Substitutions in an antibody Fv modelled against DhaL

The target is dihydroxyacetone kinase subunit DhaL from a Sebaldella species: MNEINETFLELLEKISDAIIENESMLTELDRKIGDSDHGINMKRGFEAVKKEIDTYKDIPISDILTKCAMTLITNVGGASGPLYGTAFMKAGMELKGKSNEEVLQNEVLYEAFSAAVKGVKDRGKAEIGDKTMIDVLEPVMEEFGKFQNCKDKRQIMEHLEEVGREKLEYTKMIAAKKGRASYLGERSIGTEDPGACSSYIILKTIKDNLK

The starting antibody Fv is: VH: EVKLEESGGGLVQPGGSMKLSCAASGFDIDFDEVDWVRQSPEKGLEWVAEINEFDNNTAIHYAESVKGRFTVSRDDSKSSVYLQMNSLRAEDTGIYYCSGEQQDYWGQGTLVTVSA VL: QVVLTQSPGIMSASPGEKVTITCSASSSVHSVYWFQQKPGTSPKLWIYSTGHWLSGVPARFRGSGSGTSYSLTISRMEAEDAATYYCQQKDGHIATFGGGTKLEIK

A model of the two together, with the target as the first chain:
């Protein structure tokens, strides 16, 4: 097994654990404005991913991502299943044919992340300000685009995590225009968006486990 | 306006087969997630199956009572979802609805009667 | 598998009466949904996620509950509220419904 592949699988396991650990908090956010199940659904999906990690040890990172996508859409449920499944699928498809060493390049990672964000926007039909996971993902992707010449990945990720946290907090101040929460209108103000929060947890986990 | 319309119901003998269709019409049709739900006087509403499609991939889930006998499929070029029902039993009798977007909206239903 | 038991199966109410319909779950669930169905029509989502109502649902309708015990309340019965009401819970992709409560106007 390649060292880069092994490091990626360790990161995937850490992401899975972070989502599972935050089940109750994500579900509580969702109880206030949504279906009361975001954390439960995400936990189910990432538990299934964890059970499959050992089968990923000898396949390309692109295939790992597309297999994760299928596992998530099959197990997560709710609106989050298709959205996270699309994100992982689009990122994986963008990395098809790339070597593990190429996958570490900032330009390649940016293109994969951009494909994921575009896929989620297209599937969810959301824009900045609609109170969705896009309110975290798109600003973070745009900031990453500005740092393509920076070689210090830790500095990049610390900045991206700060942007993600600020944009997550911003979702608290706006009314939902998409999903179940839009039925509440202004009553959705005051709670962070659950999907934005789960996206931020993933971002923070990547920052905290960068090598 | 988004409309869902079921068709293909009718009378069928026990052990027989039947194929139902769910067609969507209207602007900006989103068929990414479709559910089949049936209704009978004895059991009320009963979820039957879900089909979810993304990026040329499909995830399908079935109620235990129909697993192995029913098959869901879709044809995106016709904005349609299908329910193939095999080895039909009397307890499969009911009105069959297709519903979209987490059961937020429903078709008018099509009646399936399984009787000798 | 979670079983939802609705009570009562059938009830009648006079105009202006308060109506309460219950939905009991065989094990703890995180929320329930309520559907309204009138004769000859398909079900309509009425209350989502326990207490969140959709636009167009009259303010006299309220959902509440937690754990294994949920209810739908109409504060003042009106003739148009006569219908069958179903509760539902979801476990990821799998949904289960209660047996329904037929609400009639006196």
């Amino acid at each position: 097994m390649n060292e880069i592949n092994e490091t990626f699988l360790e990161l995937l396991e850490k992401i899975s654990d972070a989502i599972i650990e935050n089940e109750s908090m994500l579900t509580e956010l969702d109880r206030k404005i949504g279906d009361s199940d975001h954390g439960i659904n995400m936990k189910r999906g990432f538990e299934a991913v964890k059970k499959e990690i050992d089968t990923y040890k000898d396949i390309p990172i692109s295939d790992i991502l597309t297999k994760c996508a299928m596992t998530l859409i099959t197990n997560v449920g709710g609106a989050s299943g298709p959205l996270y499944g699309t994100a992982f699928m689009k990122a994986g498809m963008e990395l098809k044919g790339k070597s593990n060493e190429e996958v570490l390049q900032n330009e390649v990672l940016y293109e994969a992340f951009s494909a994921a964000v575009k896929g989620v926007k297209d599937r969810g039909k959301a824009e900045i300000g609609d109170k969705t996971m896009i309110d975290v993902l798109e600003p973070v992707m745009e900031e990453f685009g500005k740092f393509q010449n920076c070689k210090d990945k830790r500095q990049i990720m610390e900045h991206l995590e700060e942007v993600g946290r600020e944009k997550l907090e911003y979702t608290k101040m706006i009314a939902a225009k998409k999903g179940r929460a839009s039925y509440l209108g202004e009553r959705s103000i005051g709670t962070e968006d659950p999907g934005a929060c789960s996206s931020y947890i993933i971002l923070k986990t990547i920052k905290d486990n960068l090598k | 306006e988004v409309k869902l319309e079921e068709s293909g119901g009718g009378l069928v003998q026990p052990g027989g087969s039947m194929k139902l269709s769910c067609a969507a019409s209207g602007f900006d049709i989103d068929f990414d997630e479709v559910d089949w739900v049936r209704q009978s006087p004895e059991k009320g509403l009963e979820w039957v199956a879900e089909i979810n499609e993304f990026d040329n991939n499909t995830a399908i889930h079935y109620a235990e009572s129909v697993k192995g006998r029913f098959t869901v499929s879709r044809d995106d070029s016709k904005s349609s979802v299908y329910l193939q029902m095999n080895s039909l039993r009397a307890e499969d009798t009911g009105i069959y609805y297709c519903s979209g977007e987490q059961q937020d909206y429903w078709g008018q239903g099509t009646l399936v009667t399984v009787s000798a | 598998q979670v079983v939802l038991t609705q009570s009562p199966g059938i009830m009648s109410a006079s105009p202006g009466e308060k109506v309460t319909i219950t939905c009991s779950a065989s094990s703890s669930v995180h929320s329930v949904y309520w559907f309204q169905q009138k004769p000859g029509t398909s079900p309509k989502l009425w209350i989502y996620s326990t207490g969140h109502w959709l636009s167009g649902v009259p303010a006299r309708f309220r959902g509440s509950g937690s754990g294994t015990s949920y209810s739908l309340t109409i504060s003042r019965m009106e003739a148009e509220d006569a219908a069958t009401y179903y509760c539902q819970q979801k476990d990821g992709h799998i949904a289960t419904f209660g047996g329904g409560t037929k609400l009639e106007i006196k």

The site spans several target helices and loops. The heavy chain faces a largely hydrophobic patch around Met70, Ile73 and Met89, while the light chain faces the stretch from Arg31 to Ser36 and the helix bearing Arg180 and Tyr183. All structures and binding effects here are computed, with none measured in a laboratory. Numbering is sequential along each chain. Each variant is compared with the parent, the best design so far.

1. What happens with glutamine in place of heavy Asp55, leucine in place of heavy Ala59 and tryptophan in place of light His52? Result: Predicted affinity decreases. In the parent, these residues respectively form a salt bridge with target Lys90, touch Ile73 and hydrogen-bond to the Arg31 backbone. The variant cannot be placed reliably, and lost charge or added bulk could be responsible.

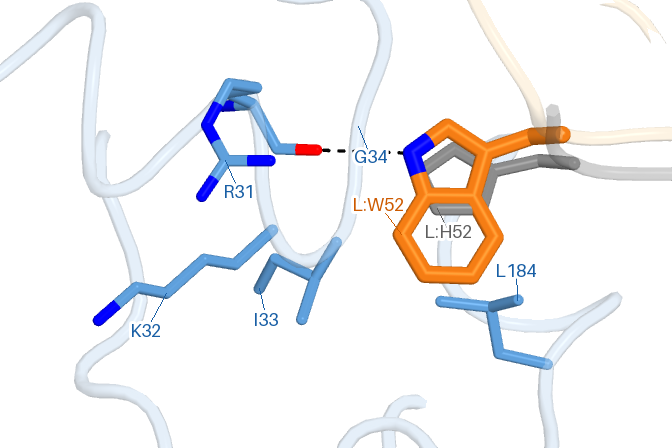
Tryptophan in place of light His52 near target Arg31 and Leu184, with the old side chain gray, the new orange and target residues blue. In every panel, a dashed line is a polar contact in that particular model; the text counts only contacts that most of the models share.

2. How does methionine in place of heavy Phe54 fare with alanine in place of light Ser49? Result: The calculation strongly disfavors the pair. The parent's ring lies against target Met70, Ile73 and Met89, and its serine hydrogen-bonds to Ser36 and the Gly34 backbone. Ring and hydroxyl go together, and no dependable binding geometry emerges to separate their effects.

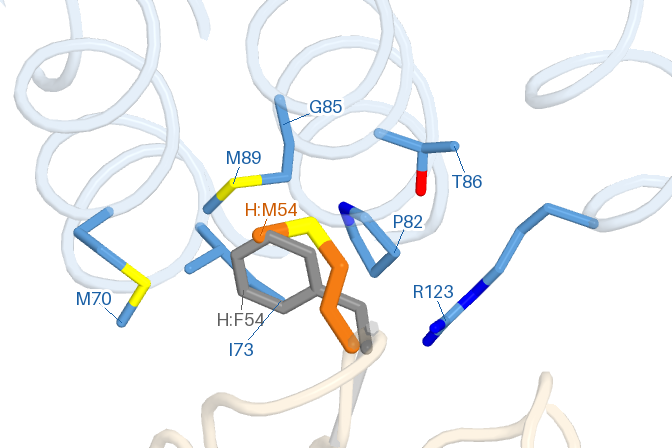
Methionine in place of heavy Phe54, beside target Met70, Ile73 and Met89.

3. What about valine in place of heavy Phe54 with lysine in place of light His52? Result: Predicted affinity increases, making this the parent. Valine keeps target Ile73 and Met89, exchanging Ala69, Met70 and Gly85 for Thr86. Lysine preserves the hydrogen bond to the target Arg31 backbone and the Leu184 contact, and adds Lys32 and Ile33. Either substitution could supply the gain.

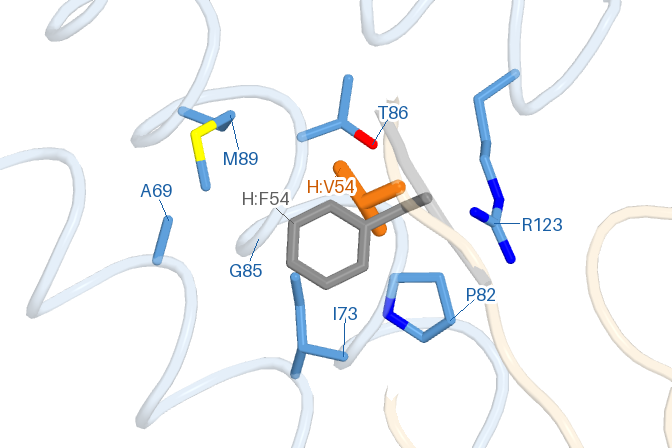
Valine in place of heavy Phe54, near target Ile73, Thr86 and Met89.

4. What does glycine in place of heavy Asn57 do? Result: It comes out behind in the prediction. Asparagine rests on target Met70 and Met89, whereas glycine only grazes Met70, probably leaving this surface poorly covered.

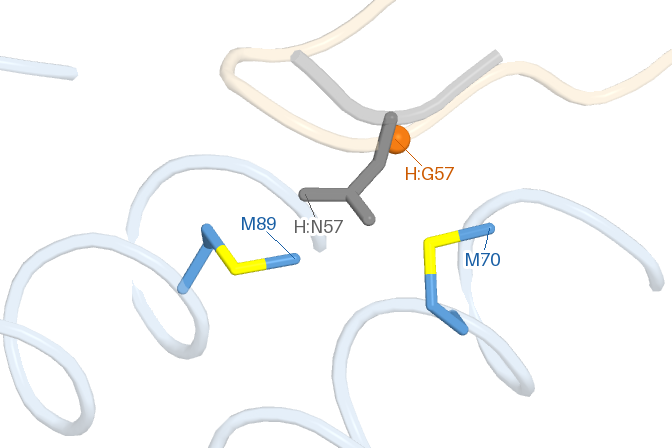
Glycine in place of heavy Asn57, near target Met70 and Met89.

5. How about leucine in place of heavy Asp55 and asparagine in place of light Tyr48, a framework residue? Result: Predicted affinity hardly changes, so the parent stays. Leucine trades the salt bridge with target Lys90 for packing along Thr86, Met89 and Lys90. Asparagine gives up nearly all of tyrosine's contact with target Arg180, Tyr183 and Leu184. A gain may be offsetting a loss.

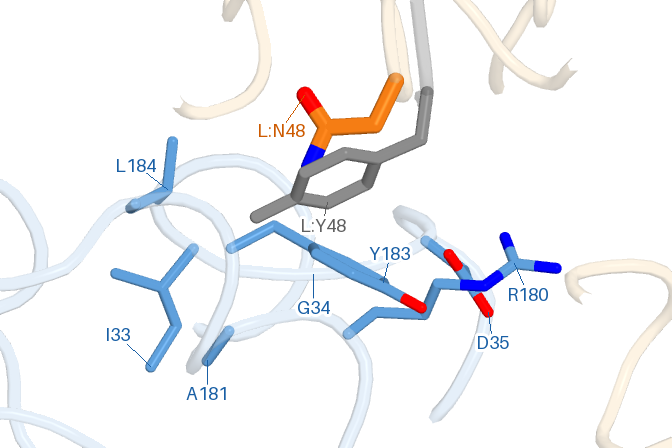
Asparagine in place of light Tyr48, near target Arg180, Tyr183 and Leu184.

6. What follows from serine in place of heavy Val54 and asparagine in place of light Ser31? Result: Predicted affinity decreases sharply. The parent's valine sits on target Ile73, Thr86 and Met89, and light Ser31 hydrogen-bonds to the target Asp35 backbone. The variant's placement is uncertain. A hydroxyl may suit the hydrophobic patch poorly, but the asparagine could also matter.

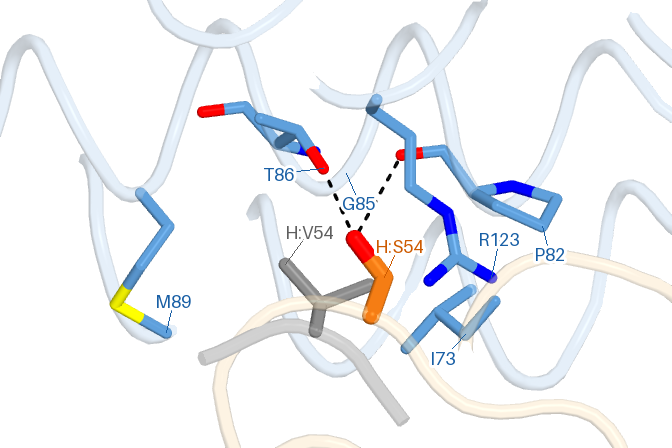
Serine in place of heavy Val54, beside target Ile73, Thr86 and Met89.

7. And alanine in place of heavy Val54 with serine in place of heavy Asp104? Result: This variant falls far behind in the prediction. Alanine offers the patch less surface, and serine cannot reproduce the aspartate's salt bridge with target Arg180, which accompanies a hydrogen bond to Tyr183. With no reliable model of the complex, either loss is a plausible cause.

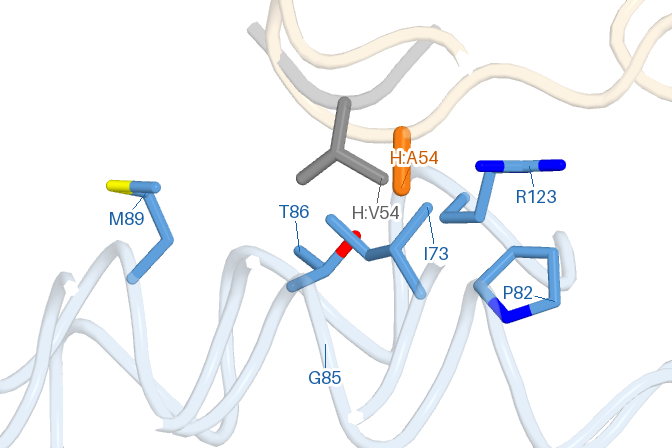
Alanine in place of heavy Val54, beside target Ile73, Thr86 and Met89.

8. What is the effect of leucine in place of heavy Phe31, in CDR-H1? Result: The calculation favors it, and it becomes the parent. Neither residue consistently touches the target, and heavy Asn52 loses its hydrogen bond to target Arg123, so the contacts do not explain the gain.

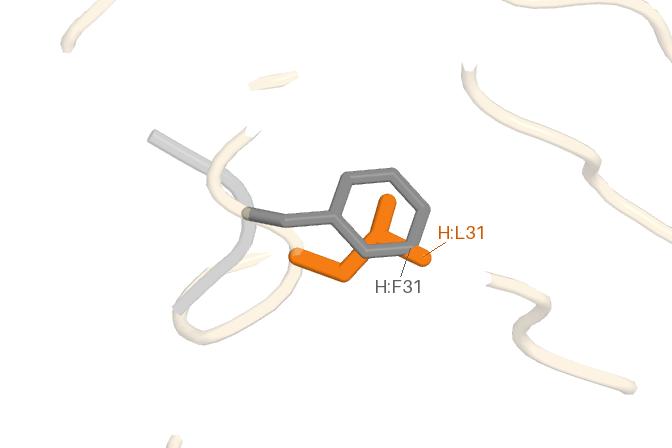
Leucine in place of heavy Phe31, with no target residue close enough to draw.

9. How does leucine in place of light Lys52 compare? Result: Predicted affinity decreases steeply, and the binding geometry becomes uncertain. Leucine's side chain cannot hydrogen-bond to the target Arg31 backbone as lysine's and histidine's can, which suggests that hydrophobic contact alone is insufficient here.

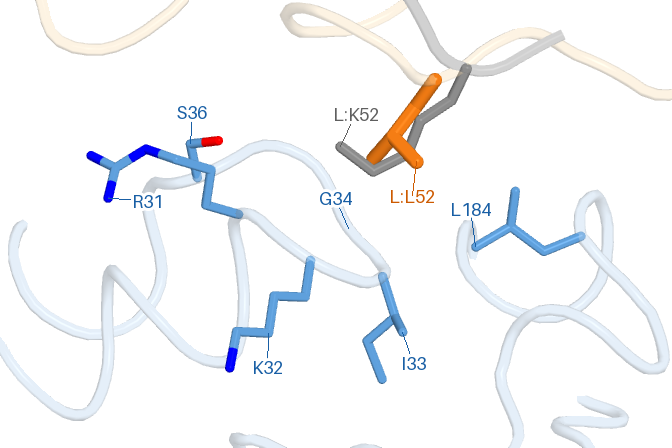
Leucine in place of light Lys52, near target Arg31, Lys32, Ile33 and Leu184.

10. What if phenylalanine returns in place of heavy Val54? Result: The reversal is disfavored by the calculation. The ring regains target Met70 and Gly85 but loses Pro82 and Thr86, and heavy Asn52 again bonds to target Arg123. This isolates an advantage for valine, whose compact shape may fit the patch better.

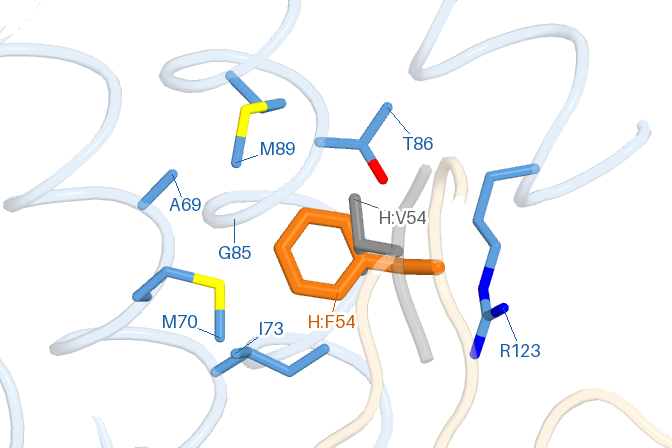
Phenylalanine in place of heavy Val54, near target Met70, Ile73, Thr86 and Met89.

11. What comes of glutamate in place of heavy Asp32? Result: The prediction is essentially level, and aspartate stays. Both acids lie against target Arg123 and form a salt bridge, so the extra length seems immaterial.

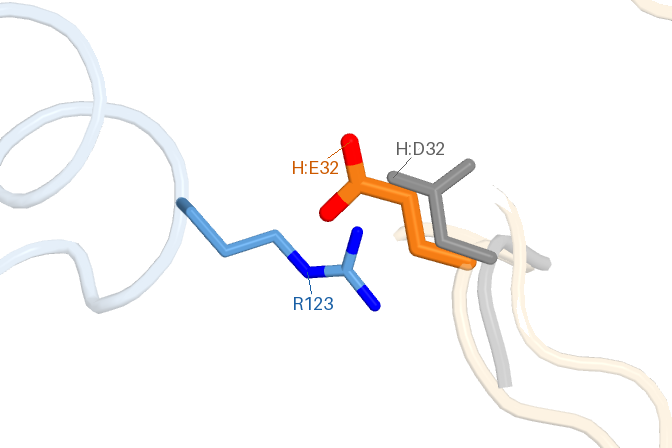
Glutamate in place of heavy Asp32, beside target Arg123.

12. And glutamate in place of heavy Ala59, in CDR-H2? Result: It is heavily disfavored by the calculation. Alanine's methyl group touches target Ile73. The variant has no trustworthy placement, possibly because a larger, charged group is hard to bury there.

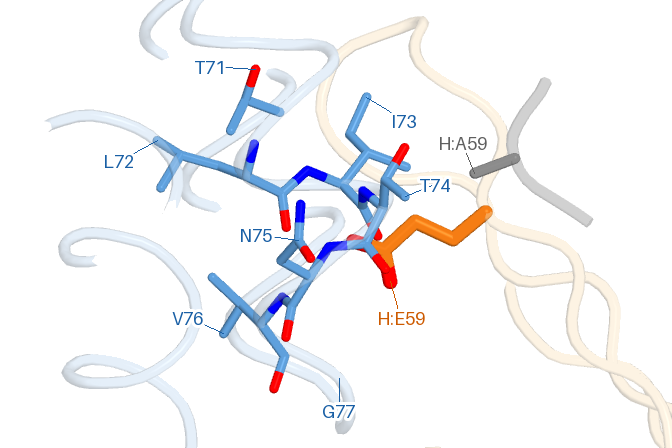
Glutamate in place of heavy Ala59, overlaid on the parent's pose near target Ile73 and Thr74.

13. What does asparagine in place of light Ser49 bring? Result: Predicted affinity is about unchanged, and serine remains. Asparagine keeps the hydrogen bonds to target Gly34 and Ser36 and adds one to the Arg31 backbone. Neighboring light Tyr48 loses its bonds to the target Ile33 and Arg180 backbones, perhaps cancelling the benefit.

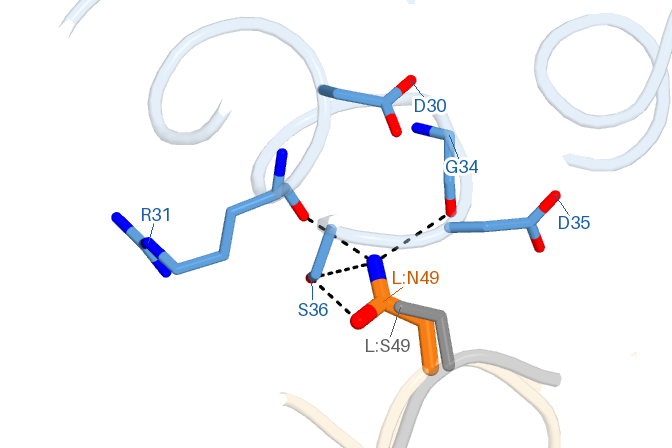
Asparagine in place of light Ser49, near target Arg31, Gly34 and Ser36.

14. How does phenylalanine in place of heavy Asn57 fare? Result: It comes out far ahead in the prediction and becomes the parent. Asparagine touches only target Met70 at this stage, while the ring covers Met70 and Ile73. Burying this hydrophobic surface probably outweighs the contacts lost elsewhere, including heavy Val54's with target Met89.

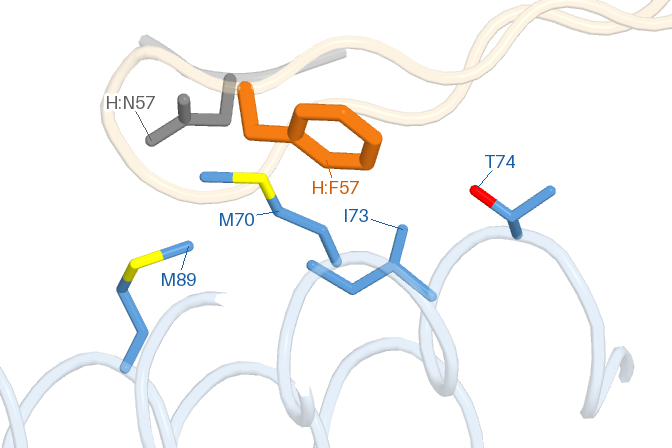
Phenylalanine in place of heavy Asn57, beside target Met70 and Ile73.

15. What happens with serine in place of heavy Asp32, glycine in place of heavy Ala59 and proline in place of light Ser31? Result: Predicted affinity decreases greatly. The salt bridge with target Arg123 becomes a hydrogen bond, glycine loses target Ile73 and Thr74, and proline loses the bond to the target Asp35 backbone. Heavy Asp28 gains a salt bridge with target Lys125, apparently too little to compensate. No single substitution can be blamed.

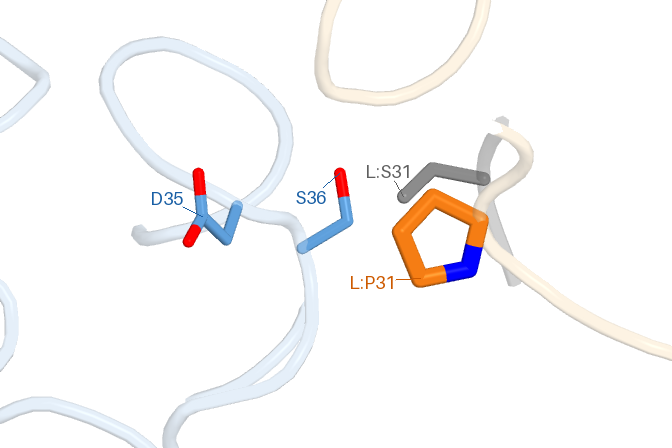
Proline in place of light Ser31, near target Asp35 and Ser36.

16. What about proline in place of heavy Phe57? Result: The variant trails far behind in the prediction and cannot be positioned with confidence. Proline removes the aromatic cover over target Met70 and Ile73, and its constrained backbone may also distort CDR-H2.

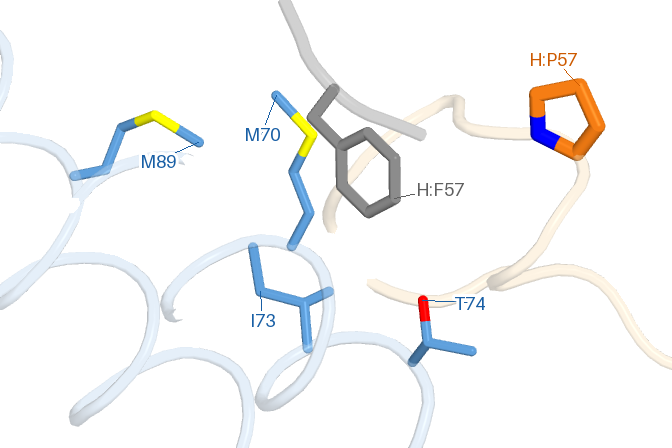
Proline in place of heavy Phe57, overlaid on the parent's pose near target Met70 and Ile73.

17. What follows from valine in place of heavy Glu53, leucine in place of light Trp53 and isoleucine in place of light Leu54? Result: Predicted affinity increases, and all three are kept. Valine preserves a hydrogen bond to target Arg123 because the binder's backbone makes it. Leucine loses tryptophan's contacts with target Arg187 and only brushes Tyr183, while isoleucine stays against Tyr183. Light Ser55 newly reaches target Tyr183, and heavy Asp28 reaches Lys125, but other contacts disappear and the source of the gain is unclear.

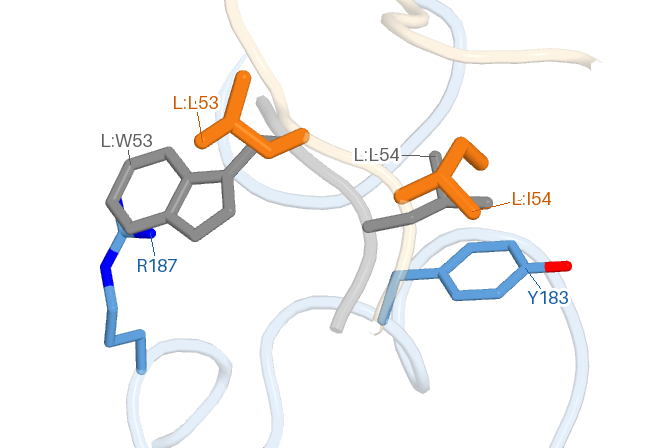
Leucine in place of light Trp53 and isoleucine in place of light Leu54, near target Tyr183 and Arg187.

This variant is the best overall, far ahead of the start in the prediction and with a confidently modelled interface. It carries heavy Leu31, Val53, Val54 and Phe57, and light Lys52, Leu53 and Ile54: VH: EVKLEESGGGLVQPGGSMKLSCAASGFDIDLDEVDWVRQSPEKGLEWVAEINVVDNFTAIHYAESVKGRFTVSRDDSKSSVYLQMNSLRAEDTGIYYCSGEQQDYWGQGTLVTVSA VL: QVVLTQSPGIMSASPGEKVTITCSASSSVHSVYWFQQKPGTSPKLWIYSTGKLISGVPARFRGSGSGTSYSLTISRMEAEDAATYYCQQKDGHIATFGGGTKLEIK

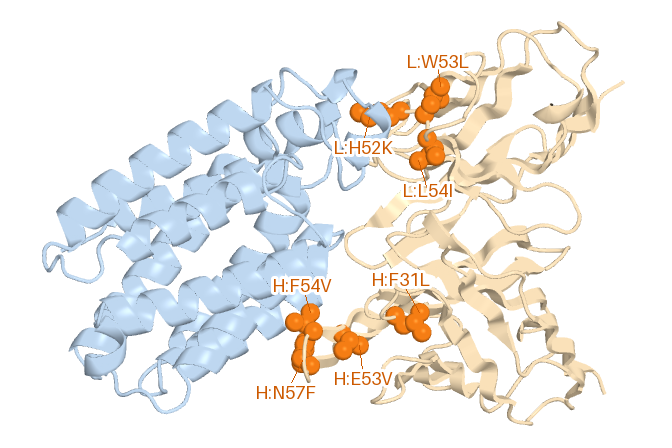
The final complex, with the target pale blue, the binder pale orange and side chains that differ from the start as orange spheres.

The predictions favor hydrophobic cover of the target patch around Met70 and Ile73: an aromatic ring at heavy 57, compact valine at heavy 54 and a small alanine at heavy 59. At light 52 they favor lysine, which can donate a hydrogen bond to the target Arg31 backbone while packing beside it. Leucine at heavy 31 helps for reasons the contacts leave open.

Around these, the favored design pairs heavy Asp32, Asp55 and Asp104 and light Asp91 with target Arg123, Lys90, Arg180 and Arg44, respectively, and light Ser31, Tyr33 and Ser49 hydrogen-bond to the target's Gly34 to Ser36 loop. Their individual worth is less certain, though either acid serves at heavy 32, and serine or asparagine at light 49.

The calculation argues against glycine or proline at heavy 57, phenylalanine at heavy 54, glutamate at heavy 59 and leucine at light 52. Methionine, serine and alanine at heavy 54 are also suspect, though each appears only alongside another substitution.